Refining a minibinder against a Corynebacterium tail assembly chaperone

The starting design was a 68-residue minibinder of two helices, set against a tail assembly chaperone from Corynebacterium. Its first helix lay across a mostly helical surface of the target, while the second added charged contacts at one edge. All structures and binding outcomes described here came from computation, and none was measured in a laboratory.

Target: MSAKVFTWTINNGPKAGKTITLPADPVNKLGVGFHRRHRKDSPEEQMWAQVEALADDKNLDLIDTLWPDEFSEFMEAWQGGSMGESNESSES

Starting design: SLRLELVFLRVHLRWDRFLLRALEEAGGSEEDREEIREIREDIPRTIREIEEVIRELRRERRRRRRRR

In silico complex, binder last:
Amino acid sequence: MSAKVFTWTINNGPKAGKTITLPADPVNKLGVGFHRRHRKDSPEEQMWAQVEALADDKNLDLIDTLWPDEFSEFMEAWQGGSMGESNESSES
Amino acid sequence: SLRLELVFLRVHLRWDRFLLRALEEAGGSEEDREEIREIREDIPRTIREIEEVIRELRRERRRRRRRR
């Protein structure tokens, strides 16, 4: 079974229509050492550390253009609003 | 925004659970045991924060729909 990727087509702003591509399961992708090194960072700092570790420069540039509400939707989708573990009230 | 805060907190909770599982399986040094204790304390705190944010999100969604 191939490694999965996550894609997000941008809806708003100067890059609308472009696609962000990232690993589909960011927490498992980065492993224990990464999470341990950032354990005491704030939740927001942990999220940015993760994004910067997994996105190349092109995808970071795209992410930087997202409108605030779209960024929240993108992160919710990527970080597992619908992961197979069902970690909140998502119906799929 | 509250949605983004919820994302941050859910990611943080997953990190805590992932680390706790890994450290409990390895179970080596005194530093590891102290880390385990800290993570065990942080998990319920993070869960409480998530619940609070969800409650606040519910209030905001009701306000936005109240004026149809």

On the first helix, binder L4 and V7 rested against the target stretch from F71 to E76, and F8 met target P43, E44 and M47. Further along, binder H12 hydrogen-bonded to target Q46, and W15 and F18 flanked target H35. On the second helix, binder D32, E35 and E38 paired with the target's basic R36, R39 and K40. Each round altered the working design, the best found up to that point.

The first round tried R10S, and predicted affinity stood level with that of the starting design. The arginine had only grazed target E88 and the serine found no lasting partner, so there was apparently little to lose. The change was not kept.

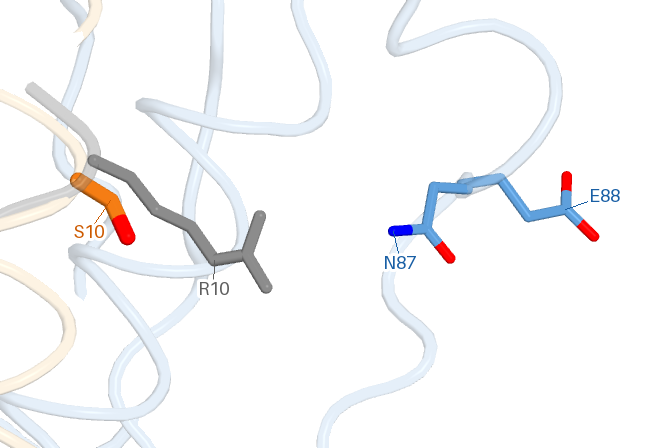
R10S near target N87 and E88, with the old side chain in gray, the new one in orange and the target's residues in blue. These views use one predicted model apiece and draw its polar contacts as dashes; the description keeps to bonds found in a majority of the models.

With F8A, predicted binding improved. Alanine still reached target P43, E44 and M47, as the phenylalanine had, and binder L4 gained a contact with M47. The ring may have been bulkier than this spot needed, with a methyl group letting the helix settle more comfortably. F8A entered the working design.

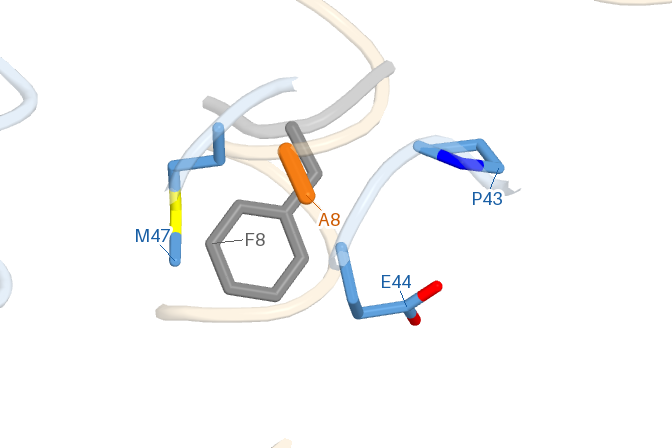
F8A beside target P43, E44 and M47.

Next came H12K, which amounted to a predicted setback. Lysine stayed against target P43 and Q46 but lost the histidine's hydrogen bond to Q46. Nearby, binder W15 shifted away from target F34, H38 and Q46 toward P26 and V27, so the cost may have come partly from disturbing that large neighbor. Histidine stayed.

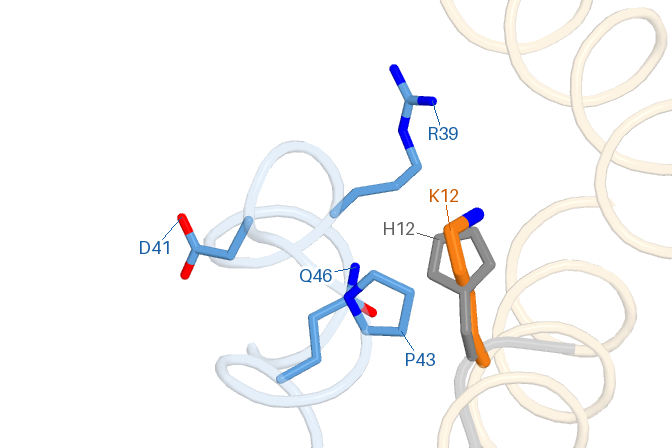
H12K with target R39, D41, P43 and Q46.

The fourth round examined L4I with V7Q, and modelled binding was enhanced. Binder residue 4 kept target F71, traded M47 for P68 and made a backbone hydrogen bond to S72. Glutamine at 7 retained the valine's contacts with target M75 and E76, adding S72 and a hydrogen bond to the E76 backbone. An amide plausibly suited this partly polar patch, though the credit could not be divided. Both changes were carried forward.

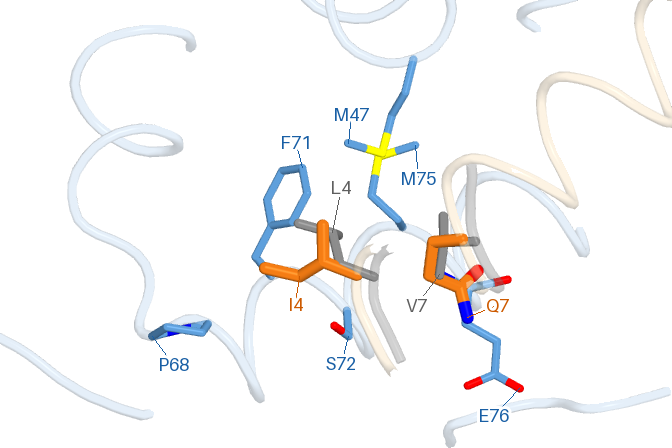
L4I and V7Q among target M47, P68, F71, S72, M75 and E76.

Relative to the working design, R3K was predicted to bind about the same. Arginine had formed salt bridges with target D69 and E73, whereas lysine only brushed D69 and S72. Those bridges seemed to be worth little, as is common for charge pairs exposed to water. Arginine remained for now.

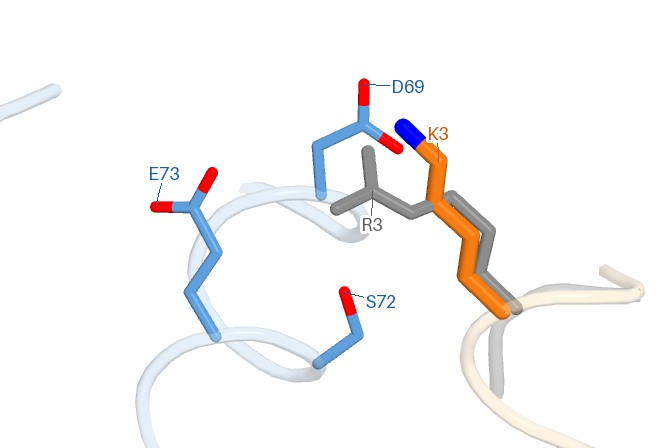
R3K near target D69, S72 and E73.

After R10K, computed affinity stood level with the working design's. Lysine replaced faint contacts with a salt bridge to target E76, while binder R3 lost its bridge to target E73. The exchange brought no evident gain and was not adopted.

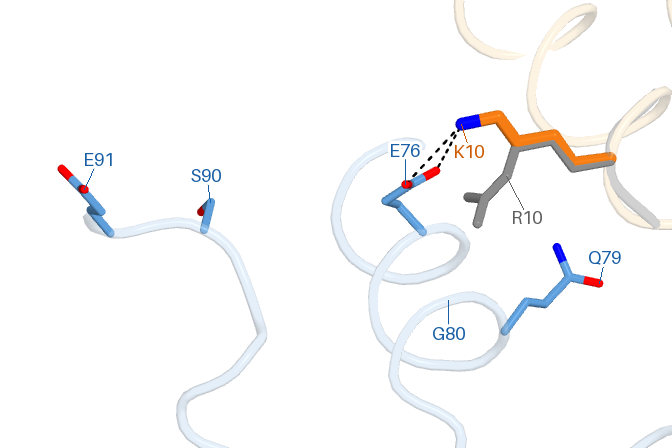
R10K near target E76, Q79 and G80.

With R3G, L9Y, L23F and E38D together, predicted binding worsened. Glycine gave up binder R3's salt bridges, and the shorter aspartate at 38 lost those to target R39 and K40. Y9 still lay against target P43, and F23 leaned on target R36. Lost charge pairing or glycine's tendency to loosen a helix could have been responsible, and all four were dropped.

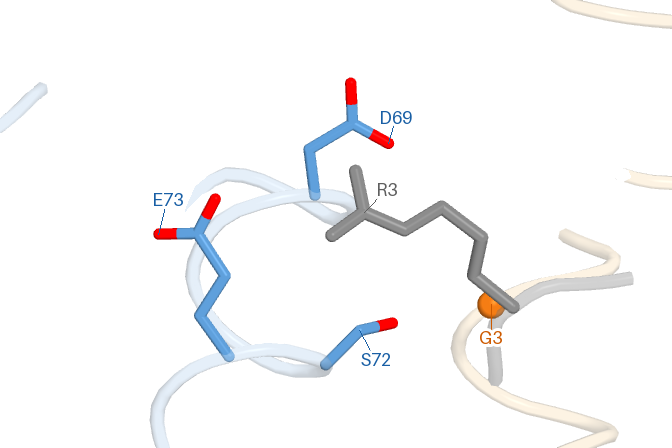
R3G near target D69, S72 and E73.

Pairing R3K with F18A produced a predicted setback. Binder F18 had spread over target V27, G31, V32 and H35, but alanine reached only V27. Since R3K alone had been neutral in this same design, F18A was the likely cause. Target G31 has no side chain, which probably leaves a shallow hollow that a flat ring covers well. Neither change was kept.

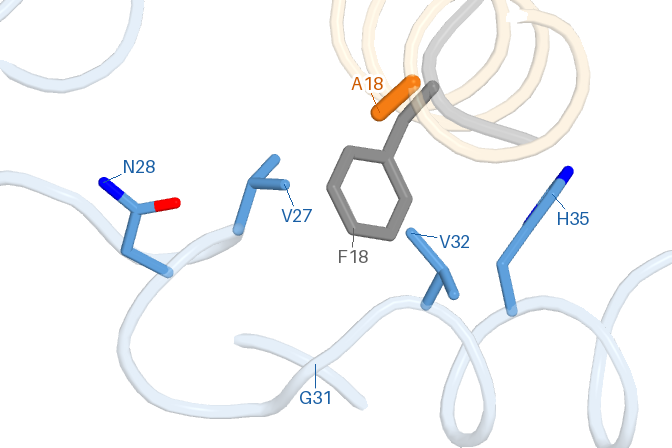
F18A with target V27, N28, G31, V32 and H35.

The ninth round examined R3K, R21E, E35I and R61E, and computed binding was enhanced. K3 again gave up the salt bridges, and isoleucine at 35 abandoned those to target R36 and R39 while still lying along R39. Binder positions 21 and 61 had no lasting hold on the target before or after. The contacts did not explain the gain, although the new glutamates may have eased repulsion within this arginine-rich binder. All four joined the working design.

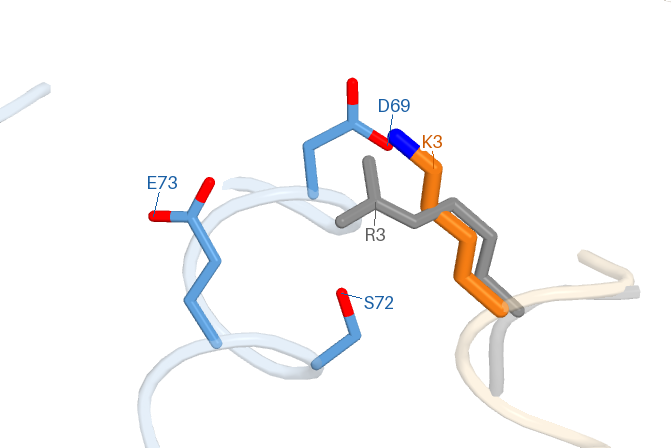
R3K beside target D69, S72 and E73.

Against that design, the combination of K3H, Q7T, W15Q and I35K was expected to bind worse. H3 met target P68 and D69, T7 hydrogen-bonded to target S72 instead of Q79, and Q15 bonded to target H35 while giving up F34, H38 and Q50. K35 placed a positive charge close to target R39, and binder D32 lost its bridge to target R36. Repulsion was a plausible contributor, but no change was isolated and the set was discarded.

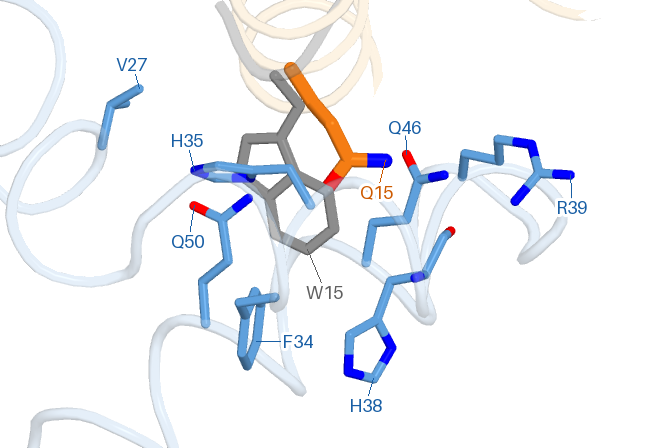
W15Q with target F34, H35, H38, Q46 and Q50.

After L6F, R10E, F18I and L23Q, predicted affinity stood far below that of the working design. F6 and E10 made no lasting target contact, and Q23 only skimmed target R36. The clearest loss was at binder position 18, where isoleucine reached only target V27, suggesting that hydrophobicity alone could not replace the ring. Hydrogen bonds from binder Q7 and V11 to target Q79 also disappeared. Nothing was retained.

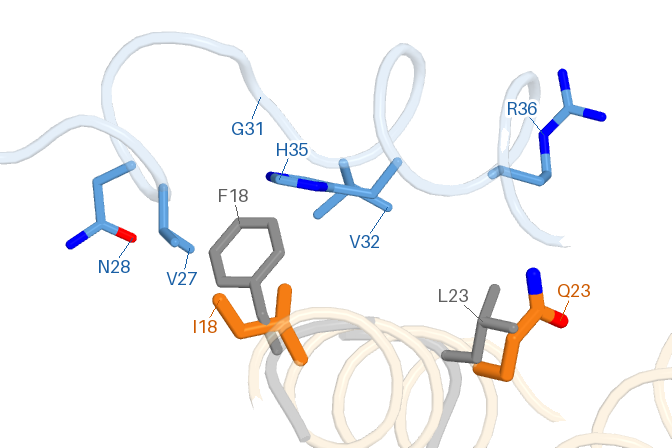
F18I and L23Q with target V27, N28, G31, V32, H35 and R36.

With R10M, F18Y, L23N and E38K, modelled binding worsened sharply. Tyrosine preserved most of binder F18's contacts but lost target H35, and M10 and N23 held nothing steadily. Reversing the charge at binder position 38 removed its salt bridge to target K40, and the bonds to target Q79 vanished again. The blame could have been shared, and the working design stood.

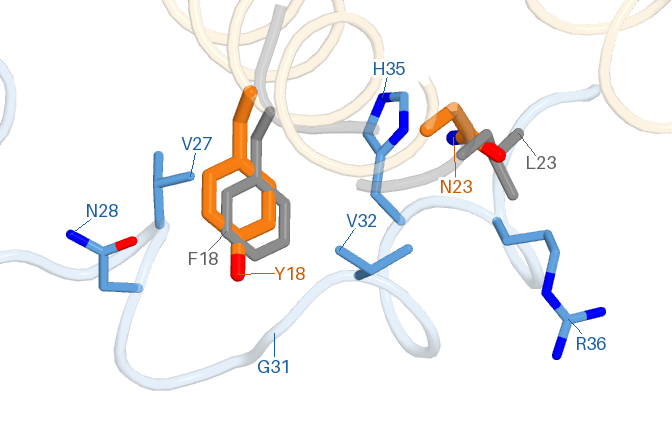
F18Y and L23N with target V27, N28, G31, V32, H35 and R36.

The set A8K, R10W, D32H and R58M was a large predicted setback. The binder could not be placed reliably on the target, so no new contacts could be read. Lysine may have crowded the spot that binder A8 occupied against target P43 and M47, and histidine replaced the acid that had paired with target R36. These explanations remained guesses, and the set was dropped.

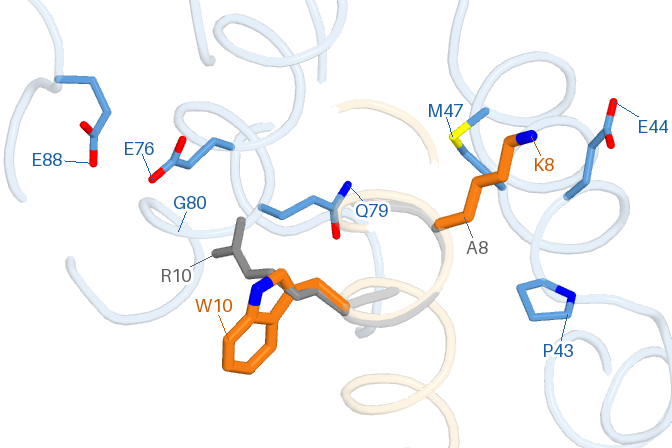
A8K and R10W with target P43, E44, M47, E76, Q79 and G80.

Round fourteen examined I4V, A8P, R14Y and R58P, and predicted binding was diminished. Valine lost target F71, while tyrosine lay against target Q79 and S82 without the arginine's hydrogen bond to the Q79 backbone. P8 still touched the target and P58 stayed clear of it, but proline lacks the backbone NH that a helix relies on, so either could have distorted the binder. None was kept.

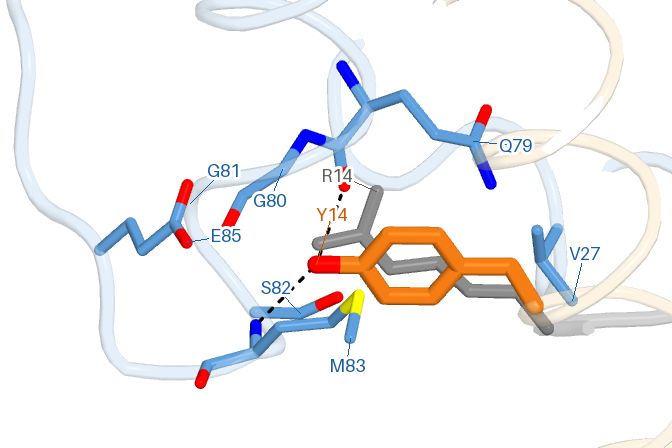
R14Y near target Q79, G80, S82 and M83.

Relative to the working design, W15S was predicted to bind better. Tryptophan had contacted target F34, H35, H38 and Q46 and hydrogen-bonded to Q50. Serine covered less surface but hydrogen-bonded to both H35 and Q46, and binder L19 regained contact with H35. A small hydroxyl-bearing side chain apparently fitted between these polar residues well enough to outweigh the losses, which included two bonds to target Q79. W15S was carried forward.

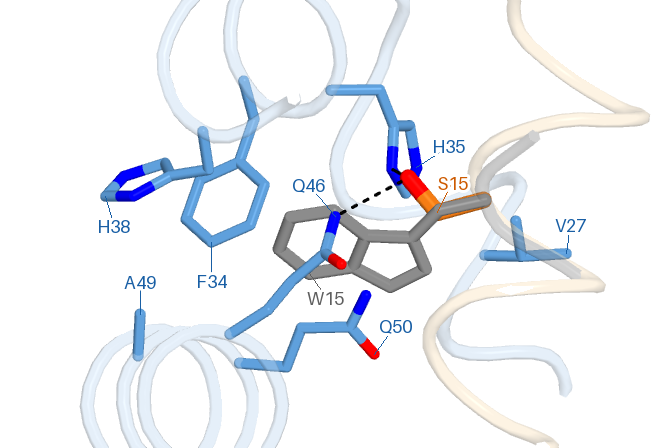
W15S among target F34, H35, H38, Q46 and Q50.

After R10K, H12K, S15M and R17Q, computed affinity stood far below the working design's. K10 kept the salt bridge that arginine now made to target E76, and binder position 17 stayed out of contact. Methionine reached target F34 but lost both of serine's hydrogen bonds, and K12 lost histidine's bond to target Q46. Stripping H35 and Q46 of these polar partners was a reasonable, unproven explanation. All four were rejected.

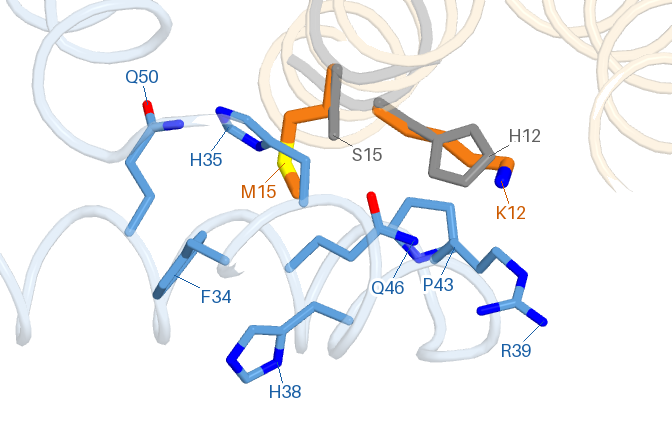
S15M and H12K with target F34, H35, P43 and Q46.

With H12K and R14S, predicted binding held. K12 stayed against target P43 and exchanged the bond to Q46 for one to the backbone of target R39, while S14 gave up the bond to target Q79. Unlike the earlier designs carrying K12, this one had serine at 15, so tolerance for lysine may have depended on its neighbors. The working design was left unchanged.

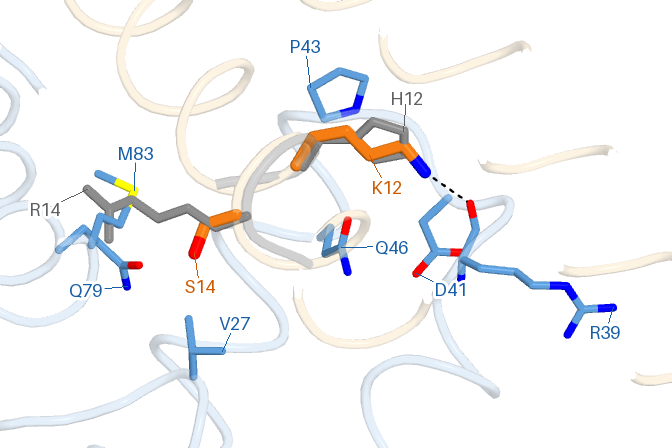
H12K and R14S with target V27, R39, P43, Q46, Q79 and M83.

The best design overall was therefore the one reached with W15S, which also carried R3K, L4I, V7Q, F8A, R21E, E35I and R61E. It was predicted to bind far better than the start, with a confidently modelled interface.

Final design: SLKIELQALRVHLRSDRFLLEALEEAGGSEEDREIIREIREDIPRTIREIEEVIRELRREERRRRRRR

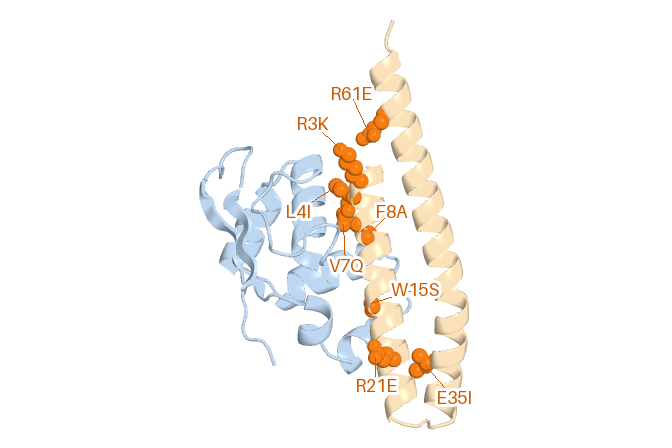
The final complex, with the target in pale blue, the binder in pale orange and the side chains that differ from the start as orange spheres.

Taken together, the predictions favored a first helix with bulk only in particular places. The clearest preferences were for alanine at binder position 8, against target P43, E44 and M47, and serine at 15, bonding to target H35 and Q46. They also favored phenylalanine at 18, over target V27, G31, V32 and H35. Isoleucine at 4 against target P68 and F71 and glutamine at 7 beside target S72, M75 and E76 were supported as a pair. Histidine was the safer choice at 12, next to target P43 and Q46, while positions 3 and 10 tolerated the substitutions tried singly.

On the second helix, the favored design kept acids at 31, 32 and 38 facing target R36, R39 and K40, with isoleucine at 35 lying along the two arginines. The predictions argued against shrinking F18 or placing large side chains at 8 and 15. More tentatively, since these came only in combinations, they disfavored positive charge opposite the target's basic patch and glycine or proline within the helices.